Side-chain swaps in a minibinder against an anti-sigma factor antagonist

The target is an anti-sigma factor antagonist from Thermomonosporaceae.

Target sequence: MTAVDMVVFESDRHTTVLLSGELDRASCPEVRSRLRELVHRPLVLDVSGVEFFDADGLRTLHQCACSCQAKGTALALVGMRPFPARLCRILGLDKHIPMCESTEEALWCLLPRTDDEIRDWLSG

Starting binder: MREEFRRFVRRKLYRLKRLFGLSDEELAELMEDFEEEARSSSDARRERRYERFFEDLEEFLRD

Co-folded model of the target and the binder:
Amino acid sequence: MTAVDMVVFESDRHTTVLLSGELDRASCPEVRSRLRELVHRPLVLDVSGVEFFDADGLRTLHQCACSCQAKGTALALVGMRPFPARLCRILGLDKHIPMCESTEEALWCLLPRTDDEIRDWLSG
Amino acid sequence: MREEFRRFVRRKLYRLKRLFGLSDEELAELMEDFEEEARSSSDARRERRYERFFEDLEEFLRD
């Protein structure tokens, strides 16, 4: 049986989940169940530790993003390896799920800018 | 990676190229990314896992 580990960090404005192991038919049901409880806030999903995705794994990520949208939140991915990332872009999954290089980039996608952040950005 | 498996993957990625209108350059990049992914895996059954992955993906896309 393929194992997956999830580590959850909750903050005021978002949740970050670190996944490691394999995201496949054996592990996806548990991952879907646990993520369902987390979609009420903007969600950063760090998959840098995921060594293998199968088709059910990719579907699980898509379903999670849809669940976030239904709650008025959003999902961003961090650390997806080049092959699954390029495949997701080809399949159009990135239209619903920003794929980011870092947690910082993910948070820029998911969270509203504060007035201070907007001023800093505009000052260039 | 066995040459027979490499040809299998190339055929599957070429079908993706046709289906989604990828350029020759995009196909080459996709194949390069896959080769790096496969090299980093130490799973002795990785070829069989990827064969199943591509077959499942193909069924998924036919719908």

All structures and binding effects here are computed predictions rather than measurements.

Variant 1. When L16I+F53L+F54L+F60M is introduced, the predicted complex is about as tight as the starting one. Binder L53 keeps target D54 and reaches A55, but gives up the phenylalanine's contacts with F83 and L87. Binder L54 and M60 only graze the target, and I16 loses a faint touch on it. Meanwhile binder E37 and R46 form salt bridges with target R81 and E22, which may offset the thinner packing. The start remains the running best.

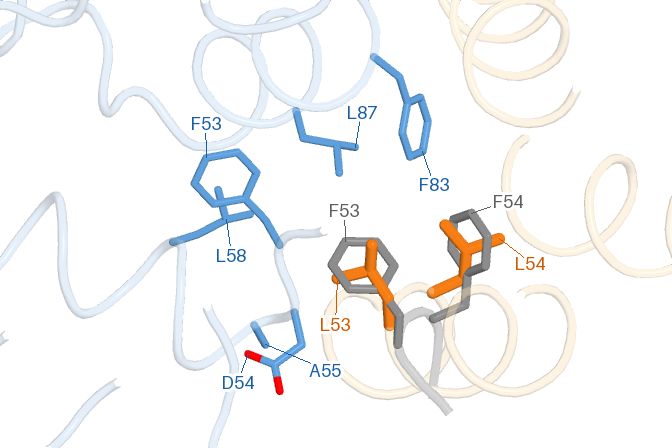
Binder swaps F53L and F54L near target D54, A55, F83 and L87, with old side chains in gray, new ones in orange and target residues in blue. Dashes in these pictures mark polar contacts in a single prediction; the discussion ignores those that don't recur across predictions.

Variant 2. For L30W+F53K, the predicted verdict is strongly destabilizing. Binder L30, in helix 2, lies against target F83, R86 and I90, while binder F53, in helix 3, covers target D54, F83 and L87. The variant cannot be placed reliably, so its contacts are unknown. Tryptophan could crowd this largely hydrophobic patch, and lysine could bury a charge in it. Neither is kept.

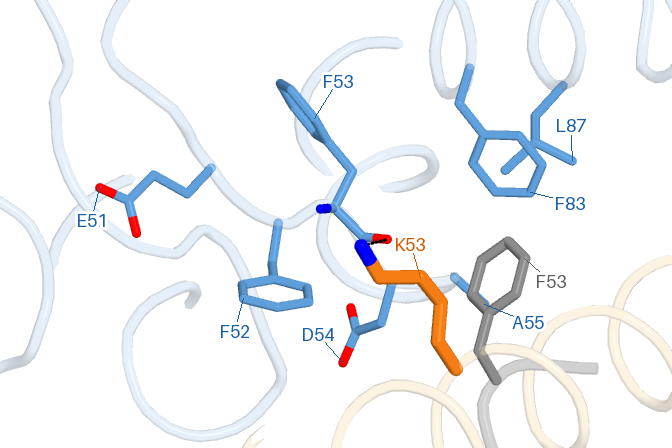
Binder F53K beside target D54, F83 and L87.

Variant 3. R15E moves predicted binding in neither direction. This helix 1 position makes no lasting contact with the target as arginine or glutamate, which probably explains why even a charge reversal passes unnoticed. The running best is unchanged.

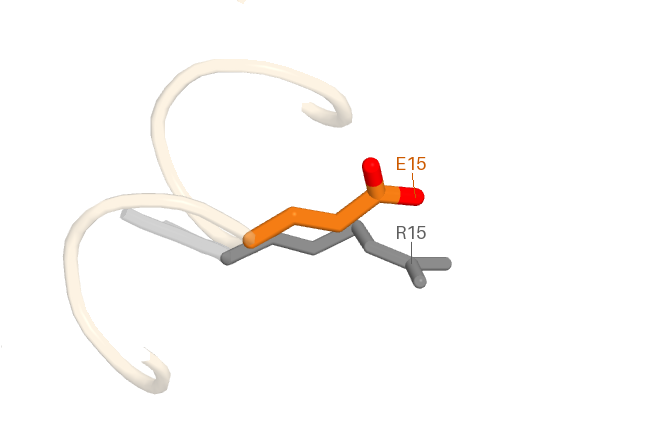
Binder R15E, with no target residue near enough to draw.

Variant 4. With F60M alone, the modelled complex is tighter. Both side chains rest on target R59 from late in helix 3, but flexible methionine may settle more easily than a rigid ring. Binder F53 also gains contact with target L58. Since variant 1 includes this swap and comes out level, its other swaps together seem to cancel the benefit. F60M goes into the running best.

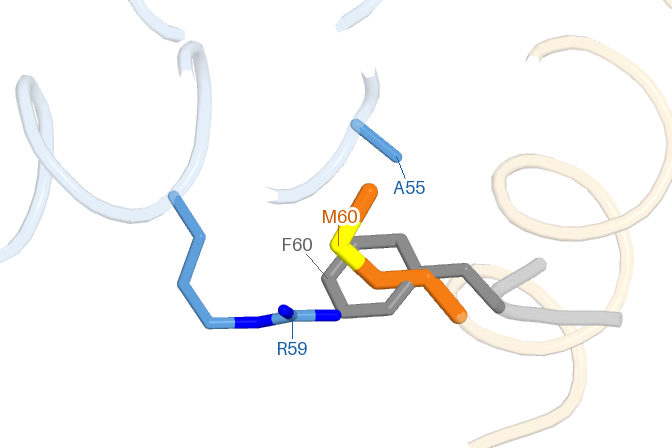
Binder F60M next to target A55 and R59.

Variant 5. The change is Y50H+F53L, and it is predicted to destabilize binding. Histidine still leans on target F52, as the tyrosine does. At binder position 53, however, phenylalanine spans target D54, A55, L58, F83 and L87, whereas leucine holds only D54. That lost hydrophobic coverage is a plausible cost here, though the swaps are not separated. The pair is dropped.

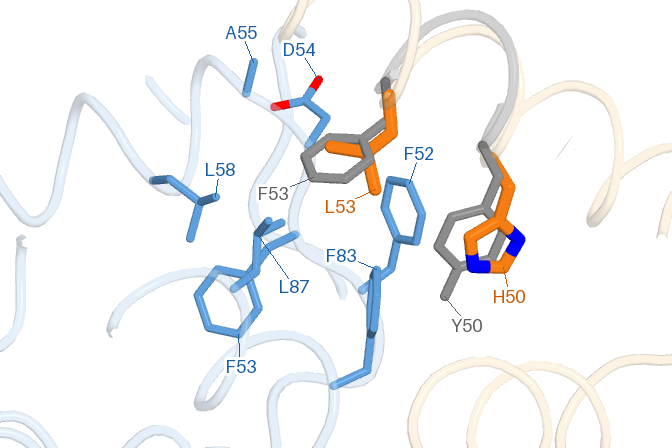
Binder F53L and Y50H near target F52, D54, F83 and L87.

Variant 6. S41R+Y50H sends predicted binding downward. Binder position 41, in the loop before helix 3, goes from no stable contact to a salt bridge with target E51, and H50 stays on target F52. The contacts don't explain the decline, but they do show that an added salt bridge is no guarantee of a gain. Neither swap is carried forward.

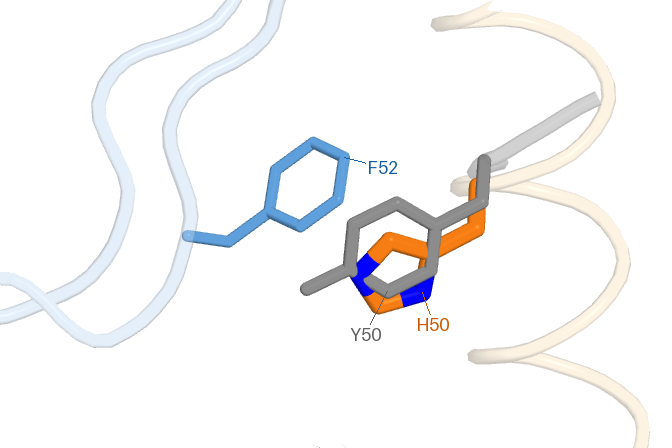
Binder Y50H against target F52.

Variant 7. Once L22F+Y50Q is in place, the complex is expected to be far weaker. Binder F22, in the loop after helix 1, still meets target I90, and Q50 still meets target F52, but binder L57 comes away from target L87. A bulkier loop residue might shift the helices, and glutamine has no ring to lay against F52. The running best stands.

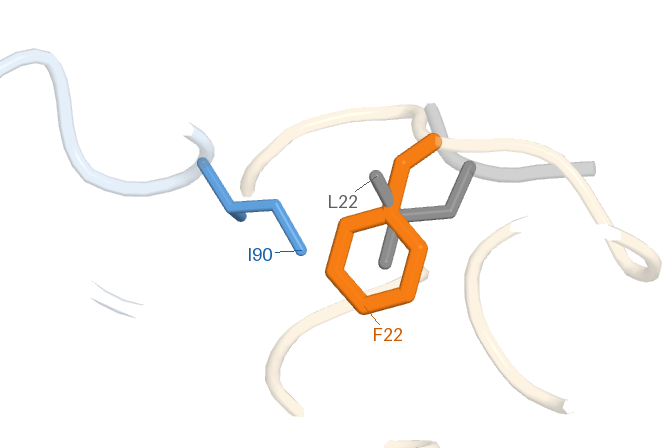
Binder L22F beside target I90.

Variant 8. The computed verdict on L22Y+E29W+E37R+D56Y is a severe loss of binding. These swaps alter the binder residues lying on target I90 (L22) and F83 (E37), and remove salt bridges to target R86 (from E29) and R25 (from D56). No trustworthy binding mode emerges. Stripping acids from a surface that faces arginines while adding bulky rings could be responsible, but no single swap can be blamed. All are discarded.

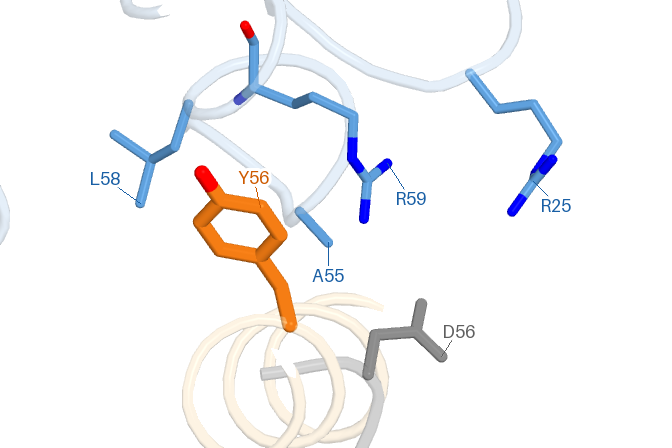
Binder D56Y near target R25, A55, L58 and R59.

Variant 9. For R46S+R49K+Y50H+M60W, predicted binding goes down. Binder R46 pairs with target E22 and lies on F52, and serine does neither. Binder K49 keeps target E22 and F52 but loses the arginine's bridge to D24, while H50 stays on F52. Binder W60 adds target L58 to its R59 contact, and binder D56 ends up near the like-charged target D54. Poorer charge pairing probably outweighs the extra packing, and the set is left behind.

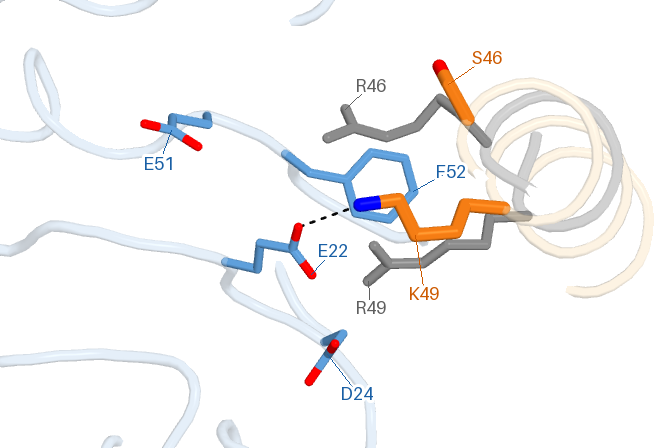
Binder R49K and R46S near target E22, D24 and F52.

Variant 10. When S40R+S41R+Y50H+F53L is introduced, the predicted complex is tighter. Neither serine holds the target, but binder R40, at the end of helix 2, lies along target R81 despite their shared charge, and R41 brushes target E22. Binder R45 also pairs with E22, H50 stays on target F52, and L53 retreats to target D54 and A55. Binder D56 and L61 let go of target R25 and L91, respectively. S40R is the only swap absent from variants 5 and 6, so it is a tempting explanation, but it is never tried alone. All four join the running best.

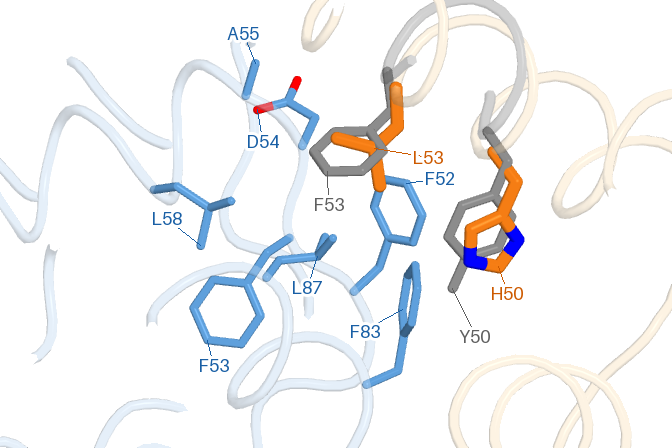
Binder F53L and Y50H near target F52, D54, A55 and F83.

Variant 11. E29I+R40E+R45N+L53F is computed to be destabilizing. Some changes look attractive: binder E40 forms a salt bridge with target R81, restored F53 reaches target L58 and L87 again, and M60 and L61 regain target R59 and L91. Against that, binder I29 keeps only packing on target R86, without the salt bridge, and N45 loses target E22. Removing positive charge near the target's acidic loop may be the larger effect. The running best stays.

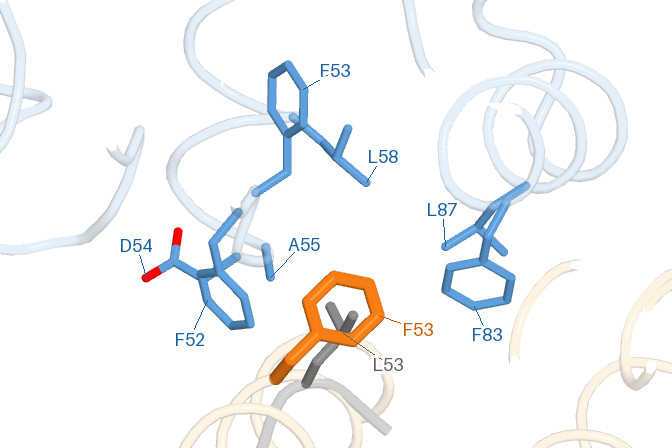
Binder L53F near target D54, A55, L58 and L87.

Variant 12. With F20I+D33E, the predicted direction is steeply downward. In helix 1, binder I20 keeps target I90 but cannot reach L91 as the ring does. In helix 2, D33 sits on target P82 and F83 and pairs with R86, whereas the longer E33 merely rests against R86. Helix 3 gains contacts with target L87 and L91, but binder E29 stops packing on target R86 and L53 leaves A55. Aspartate's short reach may matter, though F20I could share the cost. Both are dropped.

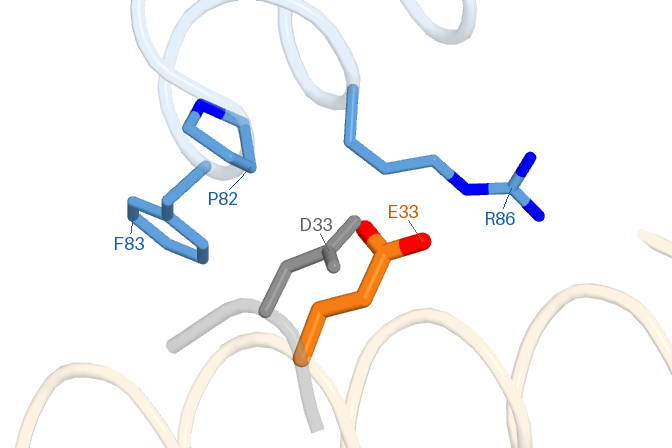
Binder D33E beside target P82, F83 and R86.

Variant 13. Putting in D33L+E37F makes the modelled complex much weaker. Both binder acids lie against target F83, so hydrophobic replacements might seem natural, yet the prediction settles on no dependable pose. Leucine cannot make D33's salt bridge to target R86, and a ring at 37 may be too bulky. The acids stay.

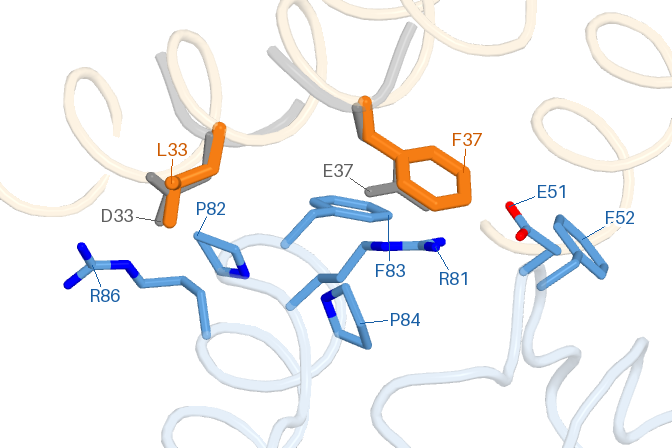
Binder D33L and E37F, laid onto the earlier design's pose, near target R81, P82, F83 and R86.

Variant 14. The verdict for F34L+E37R+R45Y+R46K is a large predicted loss. In the running best, binder F34 and E37 flank target F83, and R45 and R46 pair with target E22. Binder R46 also lies on target F52 and hydrogen-bonds to the backbone of target E51. The variant's position on the target is too uncertain to read contacts from, but disturbing both regions at once is a likely cause. Nothing is kept.

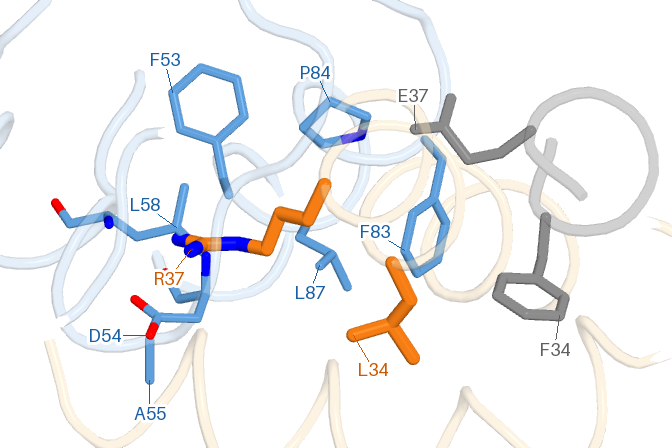
Binder E37R and F34L, laid onto the earlier design's pose, near target F83, P84 and L87.

Variant 15. E37D takes predicted binding sharply down. Glutamate lies against target F83, while aspartate, one methylene shorter, only skims F83 and R81. The charge is unchanged, so the likely losses are reach and perhaps helix stability, since aspartate is the poorer helix former. Binder E37 stays.

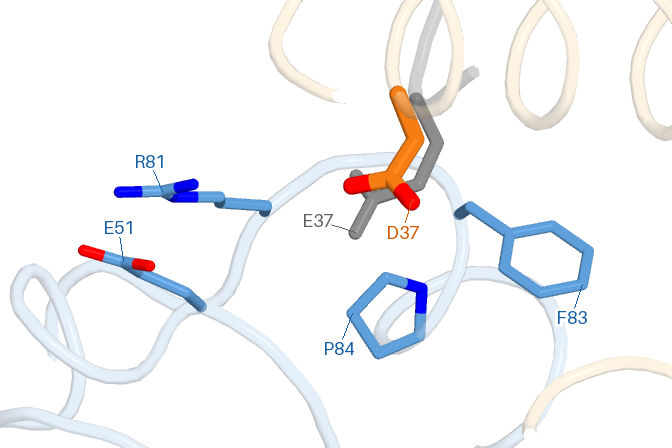
Binder E37D near target R81 and F83.

Variant 16. With E51L+L57V introduced, the complex is predicted to be tighter. Binder position 51 has no persistent target contact either way, and V57 touches target L87 and L91 just as leucine does. The differences are nearby: binder L53 reaches target L87 and M60 reaches R59 and L91, while binder F20 loses I90 and L91. The smaller valine may let helix 3 sit closer, though L51 could also act through the binder's own fold. Both enter the running best.

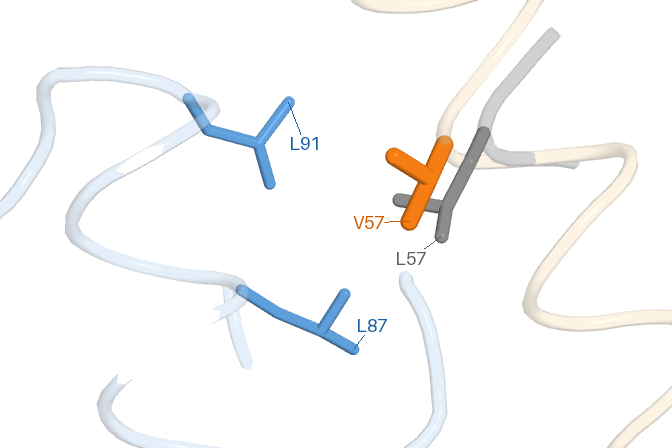
Binder L57V against target L87 and L91.

Variant 17. E29L+L61R is predicted to stabilize binding. Binder L29 still lies along target R86 without glutamate's salt bridge, and R61 gives up leucine's contacts with target I90 and L91. Binder F20 returns to those residues, which suggests it and L61 compete for the same surface. The bridge from binder R45 to target E22 disappears, so that pairing looks dispensable here. Both swaps are kept, with the credit unresolved.

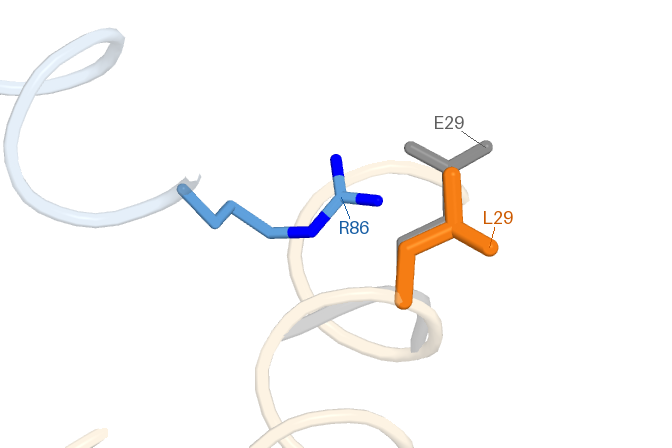
Binder E29L beside target R86.

The best design overall is variant 17, which carries E29L+S40R+S41R+Y50H+E51L+F53L+L57V+F60M+L61R. It is predicted to bind far better than the start, with a confidently modelled interface.

Final binder: MREEFRRFVRRKLYRLKRLFGLSDEELALLMEDFEEEARRRSDARRERRHLRLFEDVEEMRRD

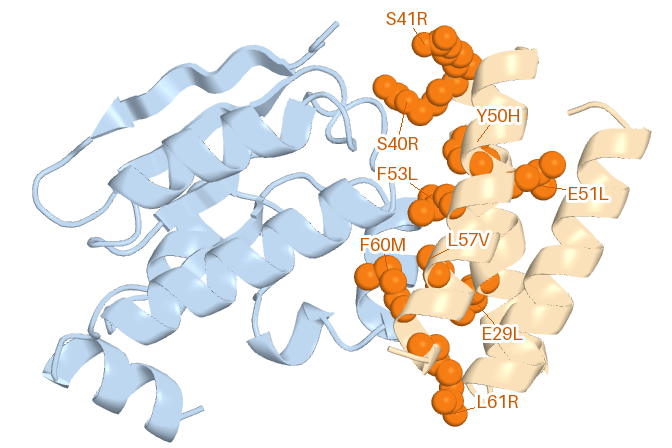
The whole final complex, with the target in pale blue, the binder in pale orange and side chains that differ from the start as orange spheres.

So what does this target want? The predictions favor well-fitted hydrophobic coverage of its F83, L87, I90 and L91, supplied by binder F20, L22, L30, F34, L53, F54, V57 and M60. Bigger is not automatically better: methionine is preferred to phenylalanine at 60, and leucine at 53 and valine at 57 work in combination with other swaps.

In helix 2, they favor acids of the right length: aspartate at 33, pairing with target R86, and glutamate at 37, lying on target F83. Position 29 can be hydrophobic. Around target E22, D24, E51 and F52, they favor arginines at binder 40, 41, 46 and 49, with a ring at 50 against F52.

The clearest thing to avoid is shortening binder E37. Replacing D33, enlarging L22 or L30, shrinking F20 or F34, putting lysine at 53 and thinning out the arginines also accompany predicted losses, although always alongside other swaps.